# A minibinder for a bacterial molybdenum cofactor carrier

A tyrosine flanked by valines marks a helical patch on the target, a bacterial molybdenum cofactor carrier. Every structure and binding effect described here comes from computation, and none has been measured.

Target sequence: MKDQAWCVEKVVSGGQTGVDRAGLDAALELGIPCGGWCPKGRRAVDGVIPDKYPLTETSAENYNRRTEWNVRDSDATLILNEGAFEGGTAVTQVYAEKHKRPCLVVALDQKHDHAPVRKWLADNRIKVLNVAGPREEKRPGIHQRAWDFLRILFSGCPEGQ

Starting binder, 63 residues: MRPILVVDGDEAWVLDARGVRKLEILSMDEDEITVLLDGEPYTFDMKKHKKDGVTVINVKNLQ

Modelled complex:
Amino acid sequence: MKDQAWCVEKVVSGGQTGVDRAGLDAALELGIPCGGWCPKGRRAVDGVIPDKYPLTETSAENYNRRTEWNVRDSDATLILNEGAFEGGTAVTQVYAEKHKRPCLVVALDQKHDHAPVRKWLADNRIKVLNVAGPREEKRPGIHQRAWDFLRILFSGCPEGQ
Amino acid sequence: MRPILVVDGDEAWVLDARGVRKLEILSMDEDEITVLLDGEPYTFDMKKHKKDGVTVINVKNLQ
Repeated sequence: MKDQAWCVEKVVSGGQTGVDRAGLDAALELGIPCGGWCPKGRRAVDGVIPDKYPLTETSAENYNRRTEWNVRDSDATLILNEGAFEGGTAVTQVYAEKHKRPCLVVALDQKHDHAPVRKWLADNRIKVLNVAGPREEKRPGIHQRAWDFLRILFSGCPEGQ
Repeated sequence: MRPILVVDGDEAWVLDARGVRKLEILSMDEDEITVLLDGEPYTFDMKKHKKDGVTVINVKNLQ
């Protein structure tokens, strides 16, 4: 088998603290290509995004432009959320609808499983996955919880096993 | 879930339990927006919610 239908080829995010960063960290850990758009100046709430994350700057300093472009320039968006939707997570979902991209929300603070997400990846033939969700400051600990989830989600590919 | 209104440029959207839907804007200025939602007009204050050219309003009660 050359690959599993659910195995992504690239992970993108905006490089923000929390879920964005976890997506990139999981990809780097597992040797999956990663990238994405970030704001001009590589802005995040914790300062300049470290150079190890291979992100491309938009021409704008605002977060919403790169959020839209990461949705537009990927096959689909996976949102890893906890609690109520905050503004950035709601905006991500609006952009997914606007650009007609699949969007799946996983509530990490509720019962969840990897199998439905892998089915969604396969059913939509997703190769470039945008990963989004709350900032670390809004949901303390979410970076590690998202990283743990994504590590398992991405580890089952035959090529990397 | 409570509805979330998103205004981006000249477009308005709602996110609720039915998902994301585009709304017709009846009027808009820097201070407020009136949208048609399920056949009824609703007016929202935009100025305190605008960030980076996008307005996000968590709708606690439709008024």

The binder lays its strands across the target helix that bears Ala90, Val94, Tyr95 and Lys98, while its loops reach target Phe85, Asn62 and Asn64. Each trial makes substitutions in the reference, meaning the best binder so far. Substituted residues always belong to the binder, and their contact partners to the target.

## The first two strands and nearby loops

Q: In the first strand, Ile4 rests on Ala90, and Asp8 hydrogen-bonds to Tyr95 near the like-charged Glu68. Loop residue Asp52 lies against Asn62. What does I4V/D8Y/D52R do?

A: It scores below the reference. The binder sits differently, and none of the new residues holds a steady contact. A bulky tyrosine may not fit where aspartate does, though any of the substitutions could be responsible.

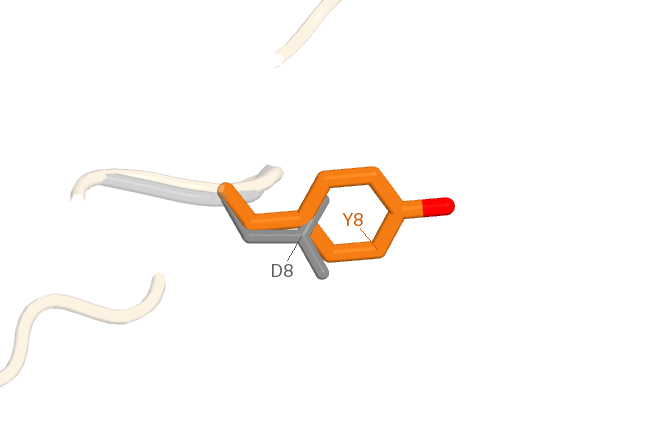
D8Y with the reference superimposed on the variant; close-ups show old side chains in gray, new ones in orange and target residues, where drawn, in blue. Each close-up shows one of several predicted models, with close polar atoms joined by dashes; some don't hold up in repeat predictions, and the text doesn't count them.

Q: Val6, also in the first strand, meets Val94. How does V6Y/D8L/D52N fare, replacing it along with the same aspartates?

A: Predicted affinity falls sharply. The binder takes another orientation, with all three positions disengaged. Leucine cannot hydrogen-bond to Tyr95, and tyrosine may be too large for a snug meeting of valines.

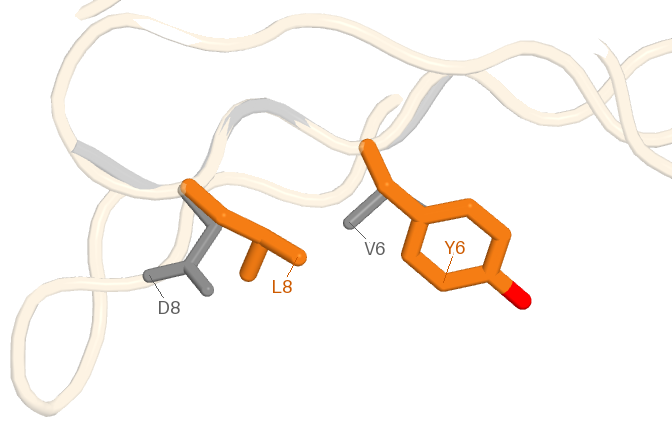
D8L and V6Y, with the reference superimposed on the variant.

Q: Leu15 in the second strand spans Phe85, Ala90 and Gln93. Lys51 grazes Asn64, beside Asp52 on Asn62. What follows from L15V/K51R/D52T?

A: The variant is inferior by the score. Val15 reaches only Ala90, Arg51 has no stable partner, and Thr52 just brushes Asn62. Binder Ile4 gains Phe85 and Val6 gains Ala90, but Asp8 loses its hydrogen bond. That loss and valine's shorter reach plausibly outweigh the gains.

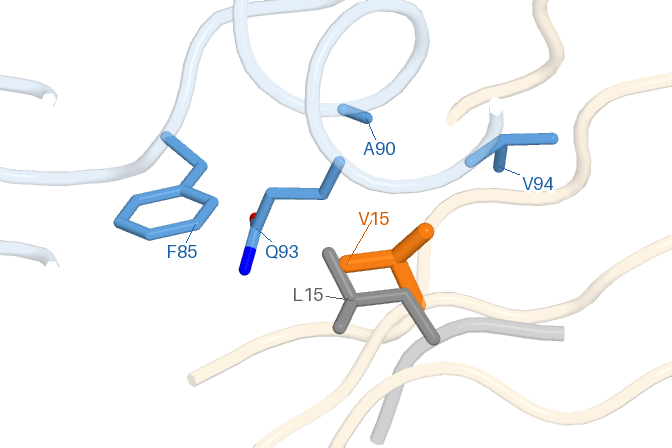
L15V beside target Phe85, Ala90, Gln93 and Val94.

Q: Glu11 in the second strand forms a salt bridge with Lys98, while Ile4 and Leu15 share Ala90. What about I4M/E11D/L15A?

A: It scores far below the reference. The binder cannot be placed reliably, so its contacts are unknown. Alanine removes much of a nonpolar side chain and aspartate shortens the acid's reach, either of which could weaken docking.

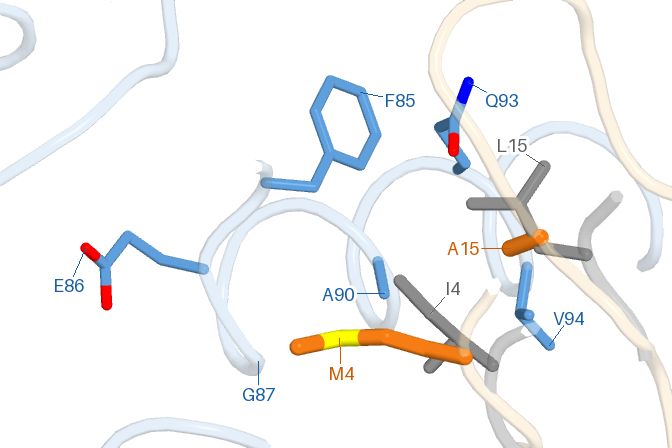
I4M and L15A with target Phe85, Gly87, Ala90 and Val94.

Q: V6E/E11D/L15A repeats those second-strand substitutions and puts an acid in place of the valine on Val94. Where does it land?

A: Predicted affinity falls. The binder lies in a different position, with no lasting contact from the new residues. Burying a charge against Val94 is probably costly, although its effect is not isolated.

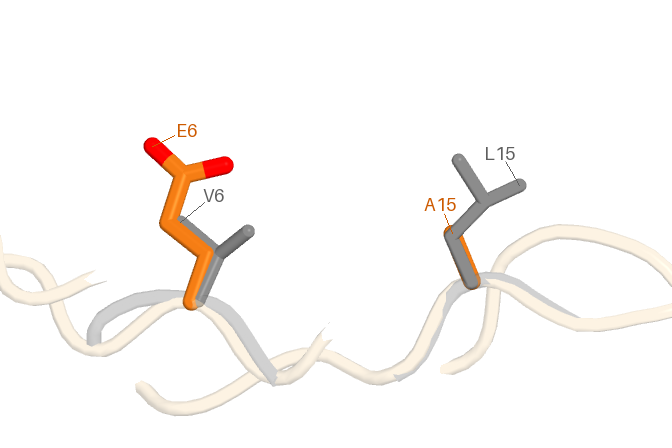
L15A and V6E, with the reference overlaid on the variant.

Q: Asp8 bonds to Tyr95, loop residue Val54 leans on Asn64, and Val56 in the seventh strand skims Gly87 and Val91. How does D8N/V54I/V56I compare?

A: It is inferior by the score. Although the substitutions are conservative, the binder docks differently and none keeps a steady contact. The lost charge or the added bulk may be the cause.

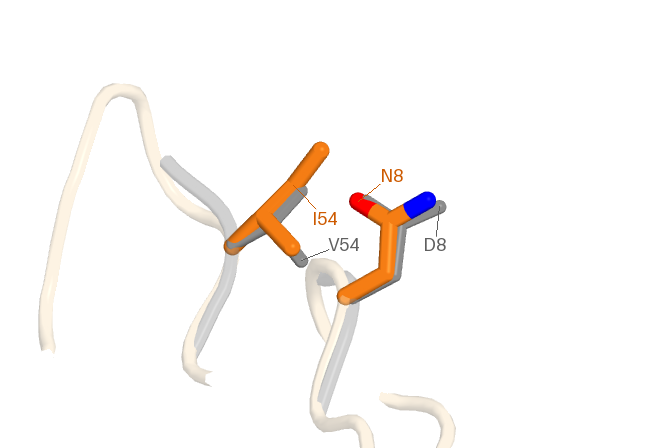
D8N and V54I, with the reference overlaid on the variant.

## The outer surface and the strands facing the helix

Q: Asp38 and Lys50 lie in loops and Glu40 in the sixth strand, all without steady target contact. What does D38N/E40K/K50L do?

A: Predicted affinity rises, and this variant becomes the reference. The new residues also stay off the target, while binder Ile4 gains Phe85. The effect is presumably indirect, through the fold or the overall charge.

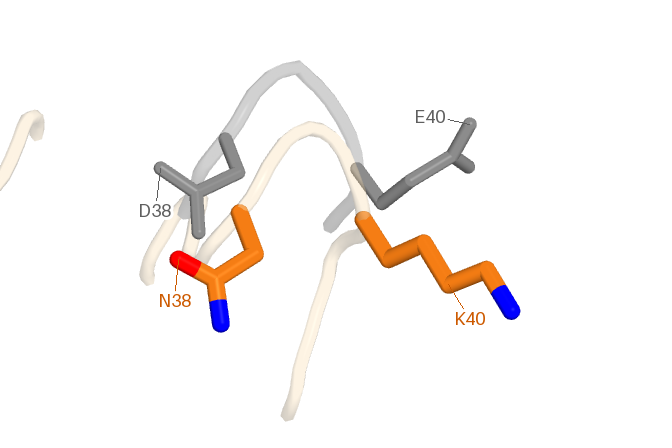
D38N and E40K on the binder.

Q: Asp8 still bonds to Tyr95, Leu15 covers Phe85, Ala90 and Gln93, and Asp52 now only brushes Asn62, Tyr63 and Asn64. How does D8H/L15V/D52E fare?

A: It is far inferior by the score. His8 hydrogen-bonds to Tyr95 and packs against it, Val15 loses Gln93, Glu52 is disengaged, and binder Val6 gains Ala90. A bond to Tyr95 is evidently not sufficient, and the shorter side chain at 15 is again a suspect.

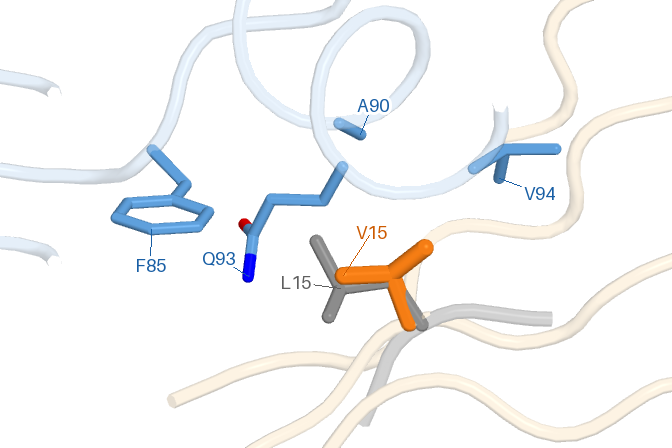
L15V with target Phe85, Ala90, Gln93 and Val94.

Q: Terminal Met1 touches Phe85, Ile4 touches Phe85 and Ala90, and Val56 skims Gly87 and Val91. What comes of M1D/I4A/V56M?

A: The design scores below the reference. Only glancing contacts remain at these positions: Asp1 with Ala84, Ala4 with Ala90, and Met56 with Phe85. Binder Asp8 gains a salt bridge to Lys98, which apparently cannot repay the lost nonpolar packing.

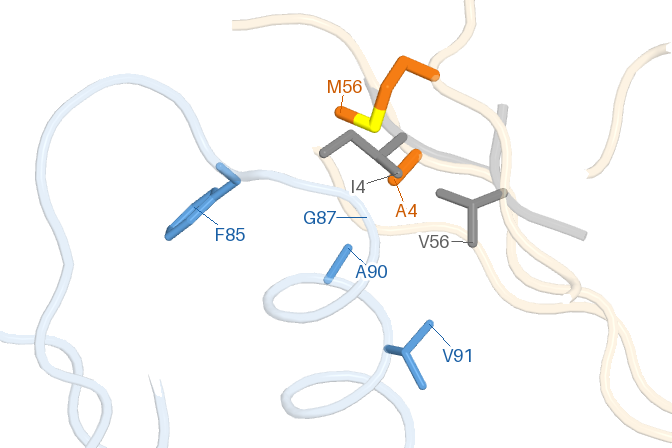
I4A and V56M near target Phe85, Gly87, Ala90 and Val91.

Q: Loop residue Ala17 and fifth-strand Glu32 have no steady partners, and Val56 lightly meets Gly87 and Val91. What about A17D/E32I/V56A?

A: Predicted affinity falls. Ala56 settles against Gly87 and binder Val6 gains Ala90, so the contacts do not explain the result.

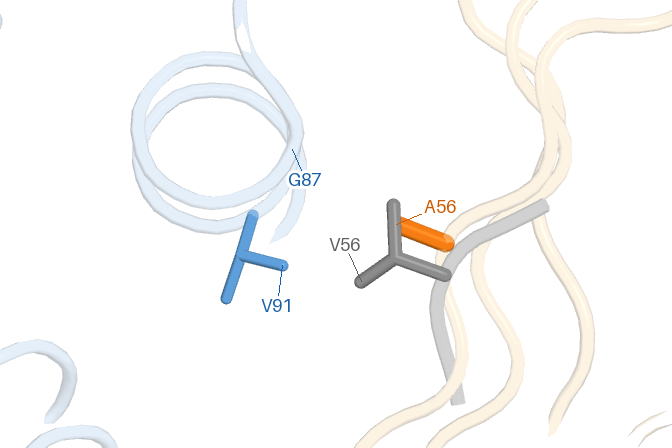
V56A beside target Gly87 and Val91.

Q: D8M/L15F/D52L replaces the aspartate on Tyr95, the leucine across Phe85, Ala90 and Gln93, and the aspartate grazing Asn62 to Asn64. How does it compare?

A: It scores far below the reference. Met8 lies against Val94 and Tyr95 without the hydrogen bond, Phe15 keeps leucine's partners, and Leu52 finds none. Binder Ile4 loses Phe85. The missing polar bond, or crowding by the new ring, may be to blame.

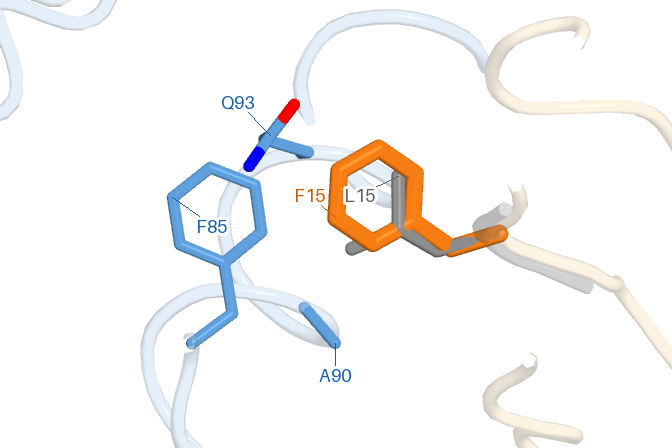
L15F against target Phe85, Ala90 and Gln93.

## The third strand and outlying positions

Q: Val20 in the third strand sits on Gln93, Val94 and Glu97. Sixth-strand Tyr42 and loop residue Lys51 make no steady contact. What does V20I/Y42R/K51S do?

A: It is superior by the score and becomes the reference. Ile20 keeps valine's partners, while Arg42 and Ser51 stay clear of the target. Binder Leu15 gains Val94, and Met1, Ile4 and Leu15 all release Phe85. Packing seems to move toward the helix, but no single substitution can be credited.

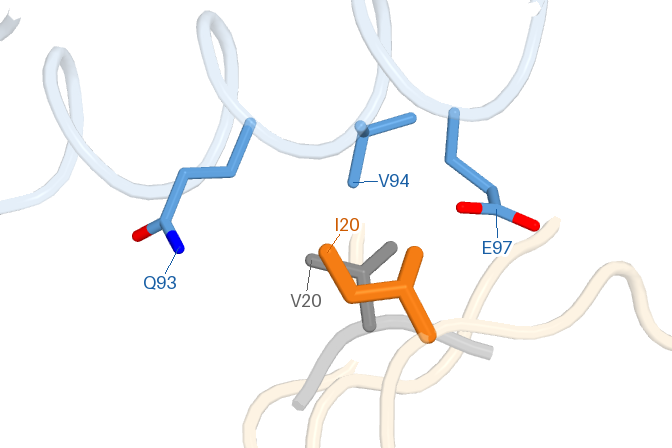
V20I against target Gln93, Val94 and Glu97.

Q: Asp10 and Lys48 in loops, and Asn58 in the seventh strand, have no regular partners. Where does D10N/K48E/N58E land?

A: It scores below the reference. The new residues make no steady contacts either, leaving the cause unclear. A more negative net charge is one possibility.

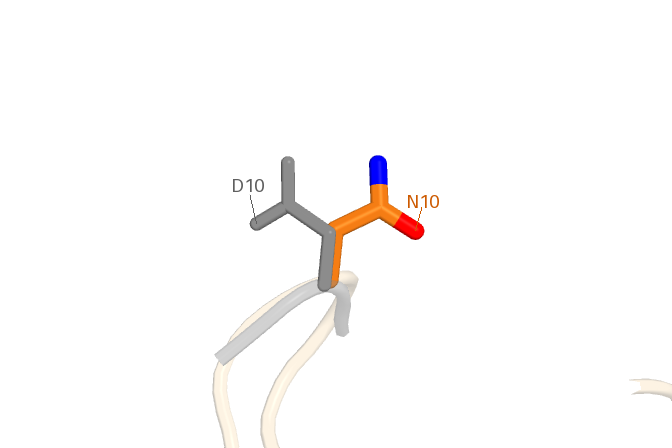
D10N on the binder.

Q: Ile20 rests on Gln93, Val94 and Glu97, while Lys48 and Ser51 are unengaged. How does I20V/K48E/S51K fare?

A: Predicted affinity is essentially unchanged, and the reference stays. Val20 keeps the same partners, and Glu48 and Lys51 have none. Binder Met1 and Leu15 regain Phe85, Leu15 leaves Val94, and Asp8 is no longer near Glu68. Valine thus seems adequate at 20. The retained Arg42 may matter to the earlier gain, though K48E clouds the comparison.

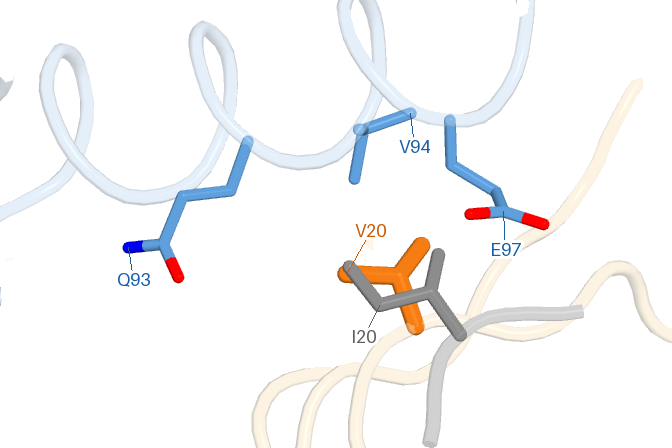
I20V beside target Gln93, Val94 and Glu97.

Q: I20V/N38D/L50K makes the same substitution over the helix and restores two starting loop residues at positions without target contact. What happens?

A: The variant is inferior by the score. Val20 keeps its partners and Asp38 and Lys50 have none, but the binder shifts. Met1 gains Phe85 and Val54 gains Asn64, while Leu15 loses Val94, Ile57 loses Gly87 and Val59 loses Asn64. Since the previous trial tolerates valine, Asn38, Leu50 or both probably help position the binder indirectly.

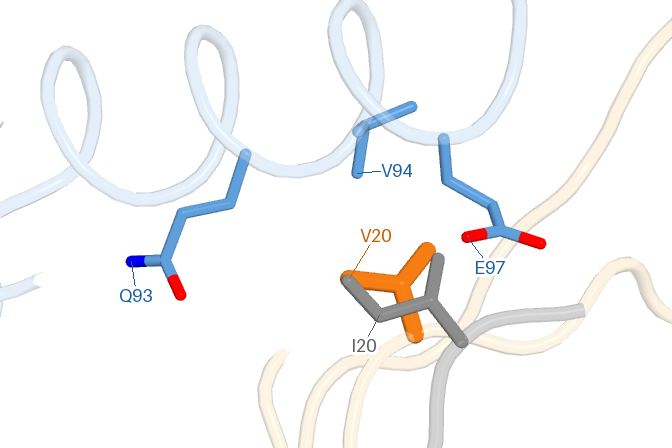
I20V with target Gln93, Val94 and Glu97.

## The seventh strand and the helix face

Q: Asp8 bonds to Tyr95 near Glu68, Ile20 covers Gln93, Val94 and Glu97, and seventh-strand Ile57 lies on Gly87. What follows from D8E/I20G/I57V?

A: Predicted affinity falls steeply. Glu8 keeps the bond and packing with Tyr95, and Val57 still meets Gly87, but Gly20 merely grazes Glu97. Removing the side chain at 20 is the likeliest cause, particularly as glycine also tends to destabilize strands.

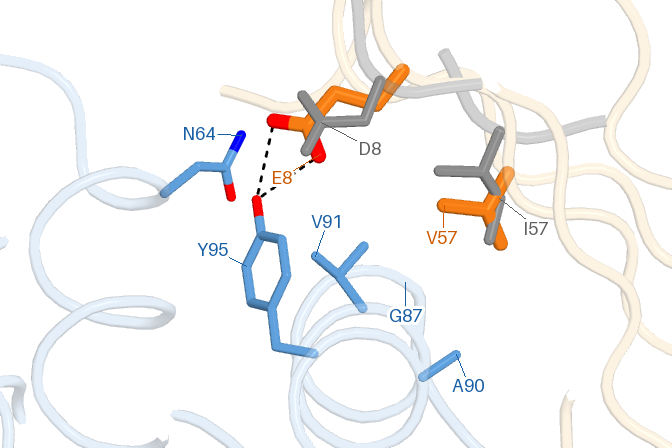
D8E and I57V among target Asn64, Gly87, Ala90, Val91 and Tyr95.

Q: Ile4 meets Ala90, Glu11 pairs with Lys98, and Ile57 lies on Gly87. How does I4V/E11I/I57F compare?

A: It is far inferior by the score. Phe57 spreads over Glu86, Gly87 and Ala90, and binder Asp8 is no longer close to Glu68. However, Val4 hardly reaches Ala90 and Ile11 has no partner. The lost salt bridge and thinner packing at 4 probably outweigh the ring's contacts.

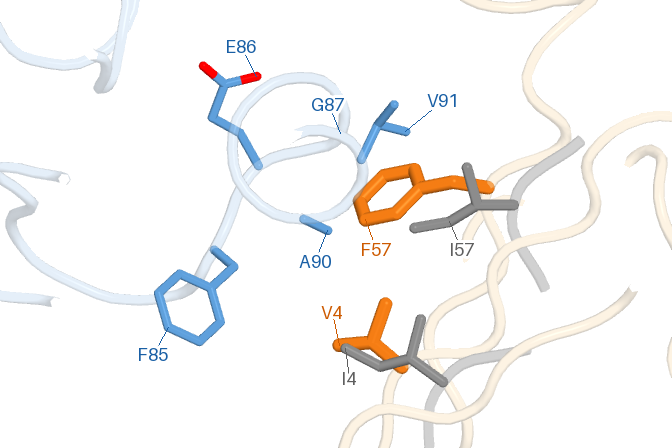
I57F and I4V near target Phe85, Glu86, Gly87, Ala90 and Val91.

## The whole interface

The best design carries V20I/D38N/E40K/Y42R/K50L/K51S. It scores far above the starting binder, and its interface is predicted with confidence.

Final sequence: MRPILVVDGDEAWVLDARGIRKLEILSMDEDEITVLLNGKPRTFDMKKHLSDGVTVINVKNLQ

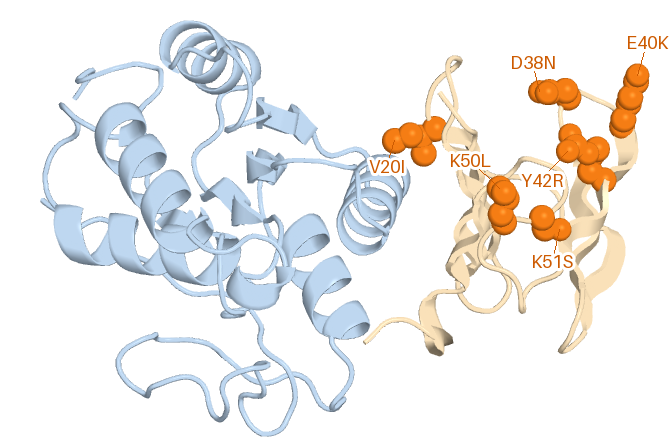
The final complex, with the target pale blue, the binder pale orange and side chains that differ from the start as orange spheres.

The predictions favor a nonpolar strand face over the target helix: Ile4 on Ala90, Val6 on Val94, Leu15 across Ala90, Gln93 and Val94, and isoleucine or valine at 20 against Gln93, Val94 and Glu97. Binder Trp13, never varied, covers Val94, Glu97 and Lys98.

Beside this patch, they favor Glu11 paired with Lys98 and Asp8 hydrogen-bonded to Tyr95. Despite nearby target Glu68, every variant replacing Asp8 scores lower. Toward the binder's end, Ile57 meets Gly87, Val59 and Leu62 cover Val91, and backbone hydrogen bonds link Val59 to Asn64 and Gln63 to Arg135, though only position 57 among these is tested.

Because substitutions come in groups, lessons about single positions remain inferences. The predictions argue against smaller side chains at 4 or 15, glycine at 20, a ring or an acid at 6, a ring at 15, and replacing the acids at 8 and 11. They favor keeping the chemistry of the contact face while adjusting positions off it, such as 38, 42 and 50.